Engineer: The target is a bacterial GIY-YIG domain-containing protein: MAHQRGIHFFVYMLRCSDGSYYVGHTDDLDTRVAQHQDGAFGGYTATRRPVVLVWSAEFASRDQAFLRERQVKRWGRAKKEALIRDDWGEIRRLGLGRDRPDRGPSNGEGPPR

The starting nanobody is: QLQLQESGPGLVKPSETLSLTCTVSTGSIKNGFLNSGWIRQPPGKGLEWIGHIAYTGYTKYNPSLENRVTISVDTSKNQFSLKLSSVTAADTAVYYCARRDFQLEDFGHRGQGTLVTVSS

Here is the predicted structure of the unmutated complex.
Amino acid sequence: MAHQRGIHFFVYMLRCSDGSYYVGHTDDLDTRVAQHQDGAFGGYTATRRPVVLVWSAEFASRDQAFLRERQVKRWGRAKKEALIRDDWGEIRRLGLGRDRPDRGPSNGEGPPR
Amino acid sequence: QLQLQESGPGLVKPSETLSLTCTVSTGSIKNGFLNSGWIRQPPGKGLEWIGHIAYTGYTKYNPSLENRVTISVDTSKNQFSLKLSSVTAADTAVYYCARRDFQLEDFGHRGQGTLVTVSS
Repeated sequence: MAHQRGIHFFVYMLRCSDGSYYVGHTDDLDTRVAQHQDGAFGGYTATRRPVVLVWSAEFASRDQAFLRERQVKRWGRAKKEALIRDDWGEIRRLGLGRDRPDRGPSNGEGPPR
Repeated sequence: QLQLQESGPGLVKPSETLSLTCTVSTGSIKNGFLNSGWIRQPPGKGLEWIGHIAYTGYTKYNPSLENRVTISVDTSKNQFSLKLSSVTAADTAVYYCARRDFQLEDFGHRGQGTLVTVSS
């Protein structure tokens, strides 16, 4: 029975040699991770090798992968580490990204710039 | 309905270990926004959360069961499993495997369930 392969998208996180985290997306996770490890991808990770894949997520939707990548990319180190260890309570305690803690009335908050 | 399937013995003797496997047939277990878990429903009672596991191996268990439960994952087989040791008649229940996204409050997809009876 022939089966048409769907398009797959991945959000991934690498731990770099300096302890920092790189978040990216790709449609071919194995190839992209190899490029980072070999320095062929360039940029941030090329000077911070070795790198280790520590977390990933697979999606059938490009839009969902982009949304989730941007979400995680904004997170500080503590939330990224909580995500890696599946600590949803800690992620929630630190805030789910775009949610703001109670700040009272936000009247007159103007755009930056 | 179509994506999660429980398997394992339906009858377990008291003091033995209940062992179930869940096979994920659609989608990948390797998704860090999801976890995989087990819930059960004893006869005439509500659903009880047993625990869950991330594909990387991190686990969290219901405190009332944590000294008897082990959940594990085999990413190469796209499966995760439950072992519940030292069972008694109180562990008789319909057992369901399930997967959840941390941003959604529902359990996502759940298997059809399998009855496990603890009896001599």

How does it sit?

Analyst: In CDR1, G32 hydrogen-bonds through its backbone to target strand residues W55 and S56, while F33 nestles among target W55, A57, F59, R68 and V72. CDR2 meets target S56, R85 and D86. In CDR3, F102 lies against target W75 and W88, and D101 pairs with target R68.

Numbering is sequential along each chain, and residues are the binder's unless marked as the target's. Every structure, gain, loss and neutral effect here is a computational estimate rather than a measurement.

Engineer: Which way does G32Y/Y58N move binding?

Analyst: Downward, by prediction, with no reliable pose. Tyrosine may crowd the target strand that G32 bonds to, while asparagine may forfeit Y58's packing against target R85.

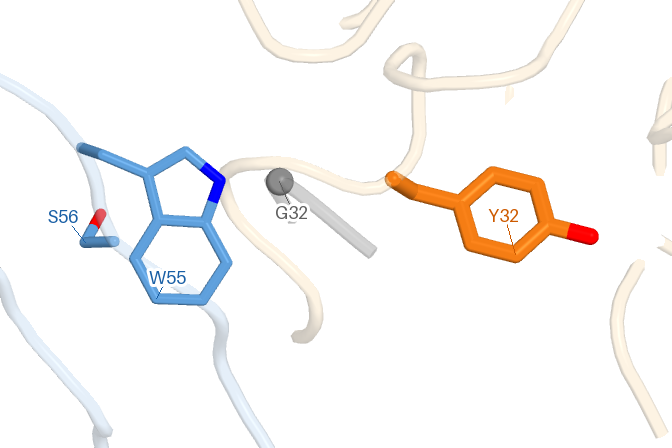
G32Y overlaid on the earlier pose, with the old side chain gray, the new one orange, and target W55 and S56 blue. Throughout, dashed lines are the polar contacts of just the one model drawn; the text follows the consensus of the predictions, so the two can differ.

Engineer: Would T56V/Y58R impair recognition?

Analyst: Yes, predicted recognition suffers, and the pose is uncertain. In CDR2, T56 only grazes target V54 and I84. Arginine at 58 would bring positive charge beside target R85, possibly repelling it.

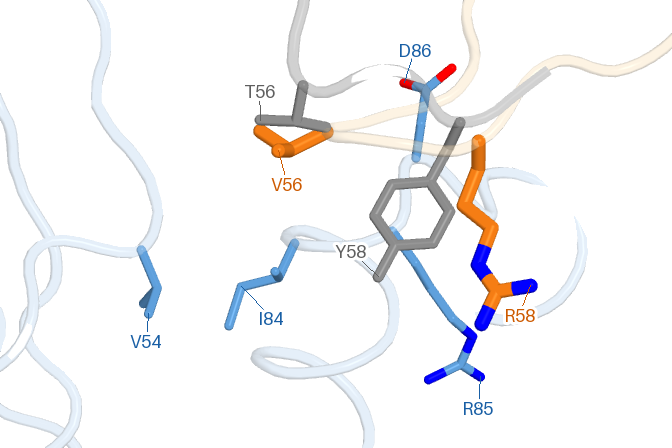
T56V/Y58R overlaid on the earlier pose, near target V54, I84, R85 and D86.

Engineer: Does it bind better with S36W/A54S?

Analyst: Yes, it is predicted to, and this becomes the baseline. Serine keeps alanine's contact with target D86, perhaps suiting that acid better, and the pose shifts. Position 36 has no stable target contact either way, so the contacts leave the gain unexplained.

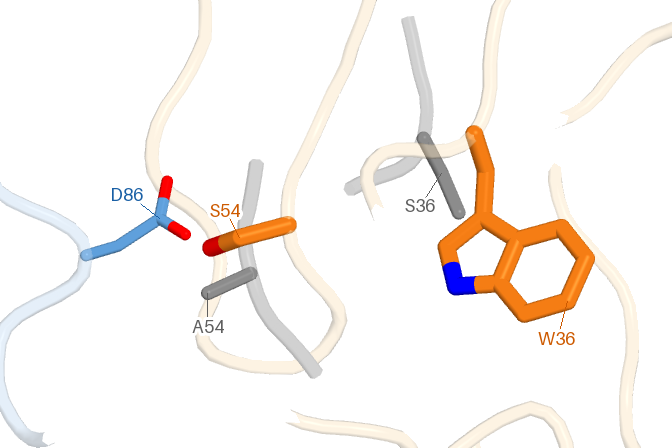
S36W/A54S with target D86.

Engineer: What direction does S28K/D101L take?

Analyst: Predicted binding falls steeply, leaving no dependable pose. S28 merely brushes target E58, whereas D101 has a salt bridge to target R68 that leucine cannot make. Either substitution could contribute.

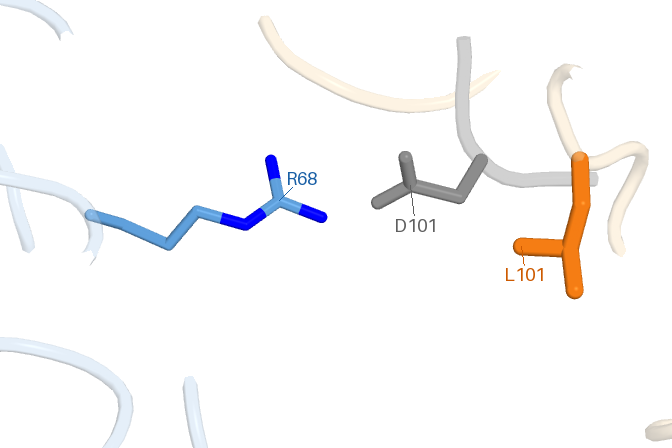
D101L overlaid on the earlier pose, beside target R68.

Engineer: Is it true that T26G/Q103W would hurt recognition?

Analyst: No, modelled recognition improves, and both carry forward. Q103's hydrogen bond to target Q71 gives way to tryptophan packing across target R68, Q71 and W75, while position 26 loses only a glancing touch on target R5. The pose shifts, bringing F102 against target R92 and breaking D101's salt bridge. The broad ring plausibly outweighs that loss.

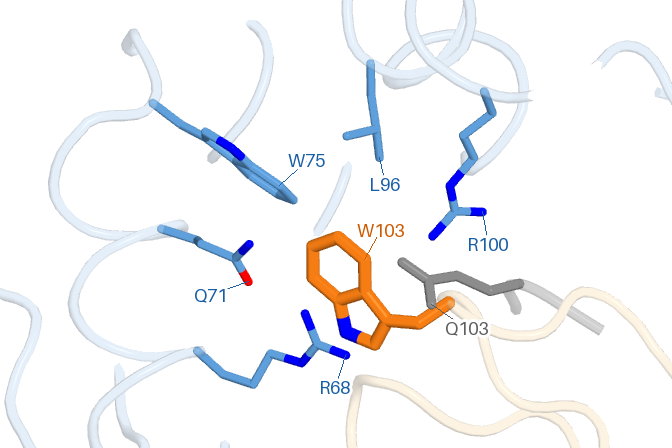
Q103W with target R68, Q71 and W75.

Engineer: Is binding better with G32L/W103F?

Analyst: No, it is predicted to be far worse, without a trustworthy pose. Leucine may obstruct the close backbone approach that G32 allows, and phenylalanine offers less surface than W103.

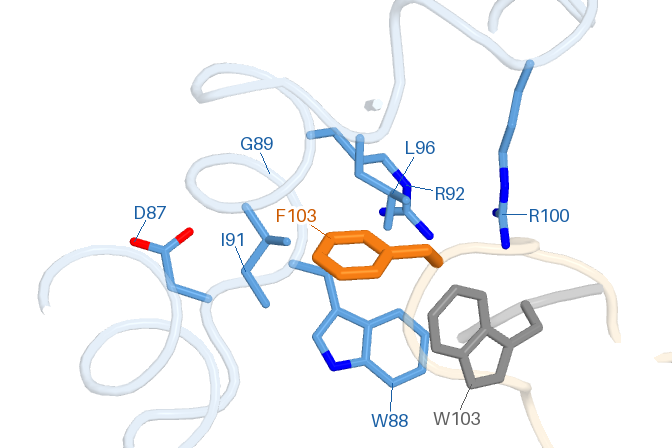
W103F overlaid on the earlier pose, with target W88, I91, R92 and L96.

Engineer: Where does G26T/L104D send binding?

Analyst: Neither way, as computed, so the baseline stays. Neither position holds the target before or after. R100 moves away from the like charge of target R92, but F102 loses target L96. Restoring threonine with little effect points to Q103W for the earlier gain, though L104D clouds the comparison.

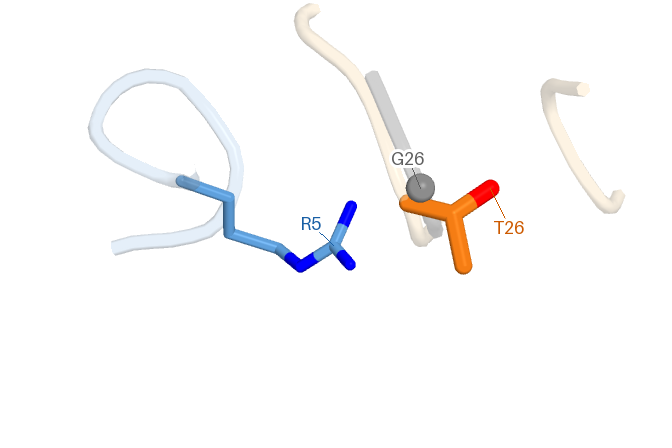
G26T with target R5.

Engineer: Would N31Y/R100I weaken recognition?

Analyst: Yes, severely, in the prediction. Tyrosine lies along target E58, F59 and A60 but lacks N31's hydrogen bond to the target E58 backbone. Isoleucine gives up R100's packing on target W88. In the shifted pose, G32 bonds to target E58 instead of W55 and S56, suggesting that CDR1 slips along the strand.

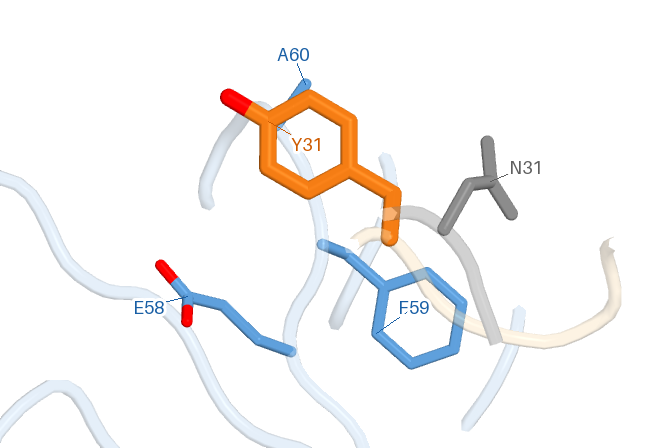
N31Y with target E58, F59 and A60, the old binder overlaid on the new pose.

Engineer: Does K30R/L104T improve binding?

Analyst: No, expected binding is about the same, and neither is kept. Both positions start without stable contacts. R30 skims target E58, and T104 bonds to target S106 through its backbone. Y55 gains a bond to target S56 while W103 loses target Q71, perhaps an even trade.

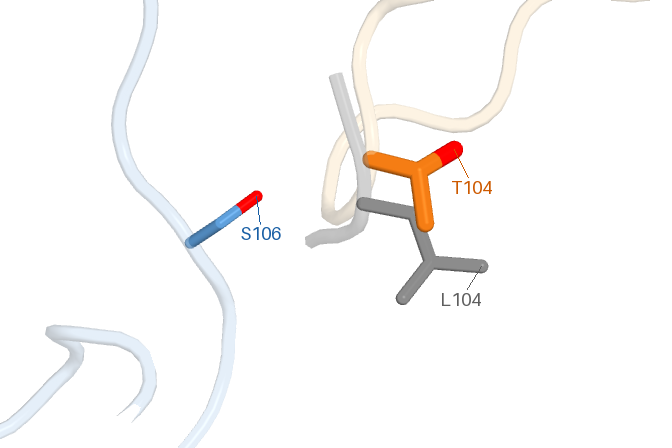
L104T with target S106.

Engineer: Up or down for N35G/W103F?

Analyst: Far down in predicted binding. Glycine removes N35's hydrogen bond to target D86 and its packing on target W88. Phenylalanine keeps W103's partners and adds target W88, but the pose shifts, parting F33 from target L83 and framework W49 from target P111 and P112. This step cannot apportion the loss.

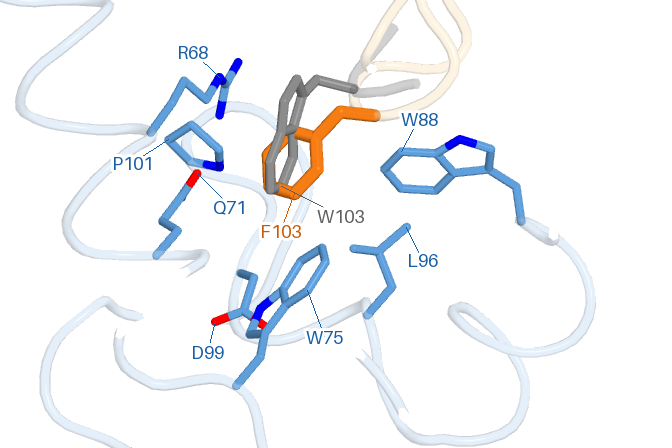
W103F with target R68, Q71, W75 and W88.

Engineer: Would recognition suffer with H52K/K60W?

Analyst: Yes, the predicted loss is large. In CDR2, position 52 trades a faint contact with target D86 for one with target W88. Tryptophan at 60 reaches target D86, which lysine does not, and that acid bonds to T56 in place of N35. Disturbing N35 may cost more than the new contacts return.

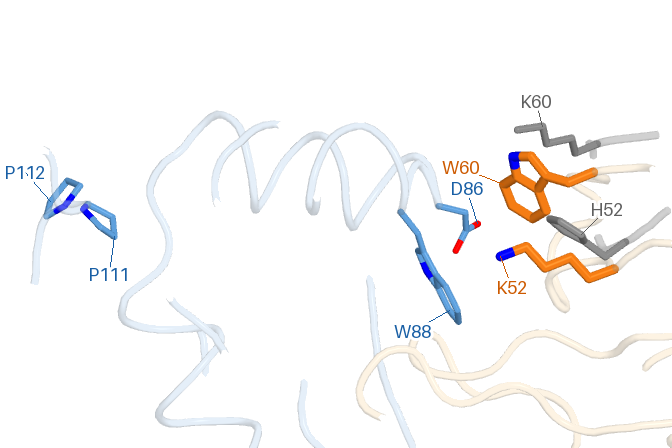
H52K/K60W with target D86, W88, P111 and P112.

Engineer: Does L104D/F107V bind better?

Analyst: Yes, computed binding improves, making this the baseline. Neither new CDR3 residue holds the target, and F107's light touch on target P111 disappears. Elsewhere, S28 and Y55 gain hydrogen bonds to target E58 and S56 respectively, so the benefit may be indirect.

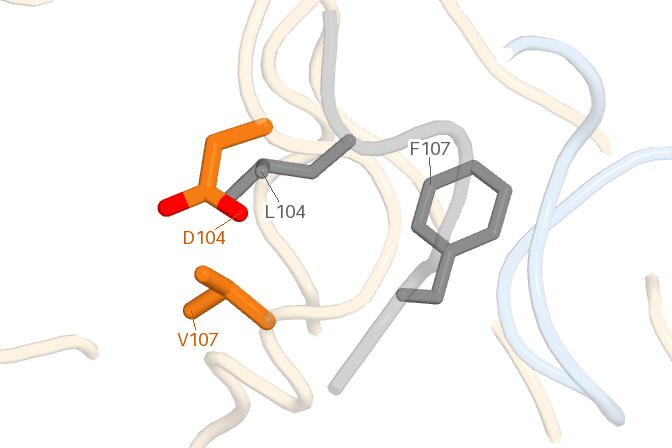
L104D/F107V, the old binder overlaid on the new pose, with no target residue close enough to draw.

Engineer: How does binding move with L34T/G108E?

Analyst: Downward, in the model. Position 34 still grazes target D86 and W88, and 108 still has no stable contact. The pose shifts, separating S28 from target E58 and W49 from target G110, possibly through altered loop shape.

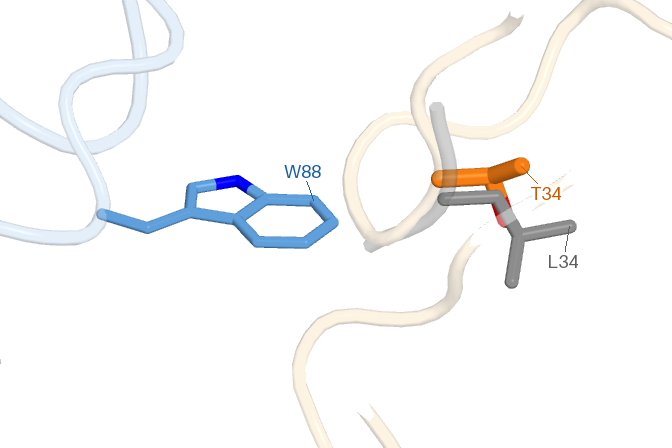
L34T with target W88.

Engineer: Would S54G/R100Y impair recognition?

Analyst: Yes, it is expected to fall sharply. Glycine loses most of S54's contact with target D86, and N35's bond to that acid goes too. Tyrosine, like R100, rests on target W88, so preserving that contact alone appears insufficient.

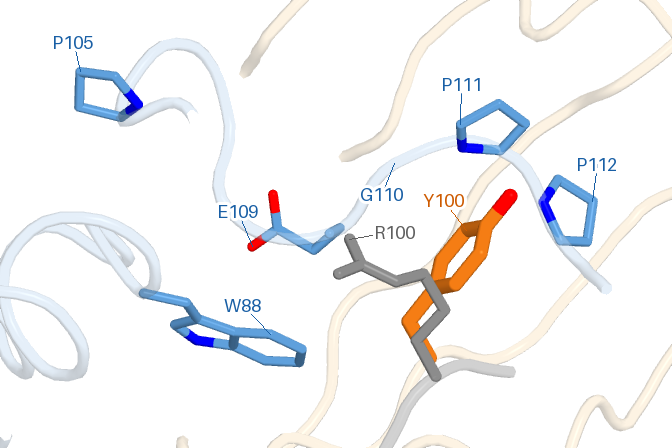
R100Y with target W88, P105 and E109 through P112.

Engineer: Is L34Y/W103D a better binder?

Analyst: No, a much worse one, by prediction. Position 34 remains peripheral. Aspartate replaces W103's packing on target R68, Q71, W75 and D99 with a salt bridge to the arginine and a hydrogen bond to the glutamine. The pose shifts and D101 regains its bridge, but F33 loses target L83. Polar pairing seems a poor substitute for aromatic coverage here.

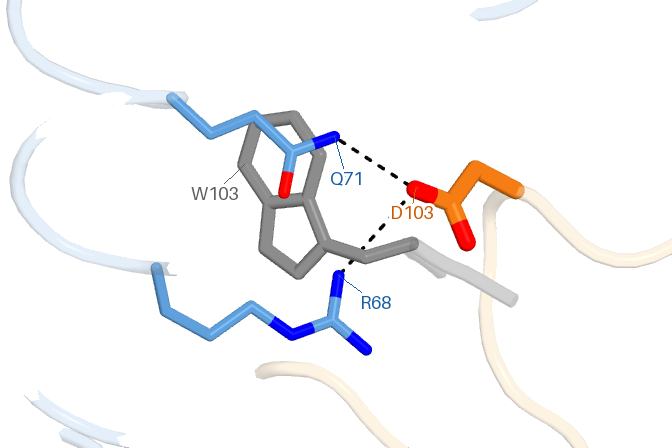
W103D with target R68 and Q71, the old binder overlaid on the new pose.

Engineer: Which direction for G32R/F102Y?

Analyst: Steeply downward in modelled binding, with no reliable pose. Arginine may be too bulky for G32's place against the strand. F102 sits among target W75, W88, I91 and L96, a hydrophobic patch that may resist an added hydroxyl.

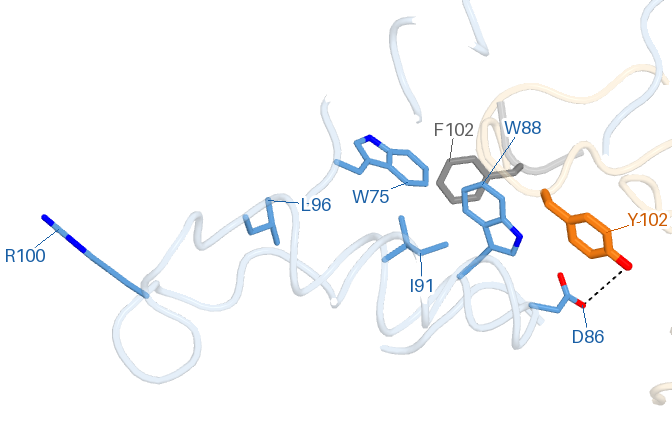
F102Y with target W75, W88, I91 and L96.

Engineer: Would F33Y/Y55Q harm recognition?

Analyst: Yes, greatly, as predicted. Tyrosine keeps only target A57 and F59 from F33's pocket, perhaps because its hydroxyl is hard to bury. Glutamine loses Y55's hydrogen bonds to target S56. The shifted pose brings T56 and Y58 onto target D86 but breaks the bonds from S28 and N35.

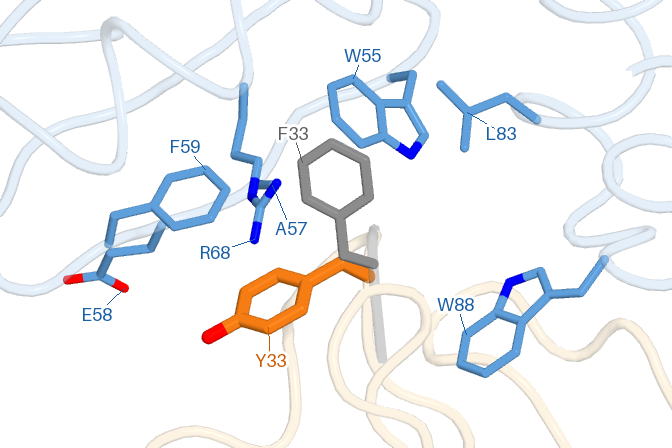
F33Y with target W55, A57, F59, R68 and L83.

Engineer: Which design ranks best overall?

Analyst: The one carrying T26G/S36W/A54S/Q103W/L104D/F107V, with a confidently modelled interface and far better predicted binding than the start: QLQLQESGPGLVKPSETLSLTCTVSGGSIKNGFLNWGWIRQPPGKGLEWIGHISYTGYTKYNPSLENRVTISVDTSKNQFSLKLSSVTAADTAVYYCARRDFWDEDVGHRGQGTLVTVSS

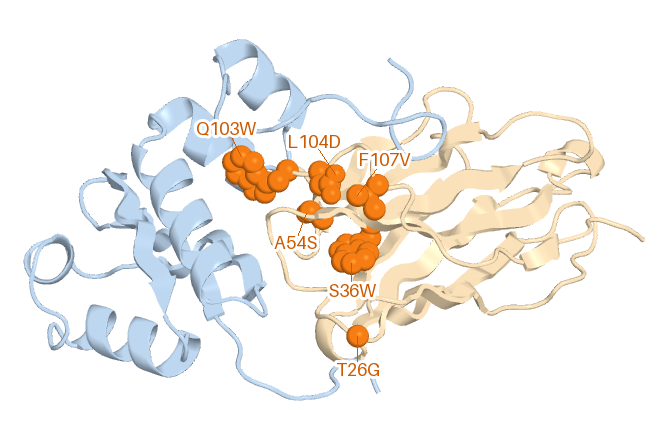
The final complex, with the target pale blue, the binder pale orange, and side chains that differ from the start as orange spheres.

Engineer: What does this target want from a binder?

Analyst: The predictions favor aromatic packing: phenylalanine at 33 between the target's strand and helices, phenylalanine at 102 against target W75 and W88, and tryptophan at 103 across target R68, Q71 and W75. Along the target strand, they favor glycine at 32, flanked by hydrogen bonds from N31 and Y55. Around target R85, D86 and W88, they favor Y58, the small polar N35 and S54, and the long side chain of R100.

Because substitutions come in pairs, these individual preferences are inferences. Position 104 seems tolerant, while the predictions argue against bulk at 32, hydroxyls on the rings at 33 and 102, a smaller or charged residue in place of W103, and changes that pull N35 away from target D86.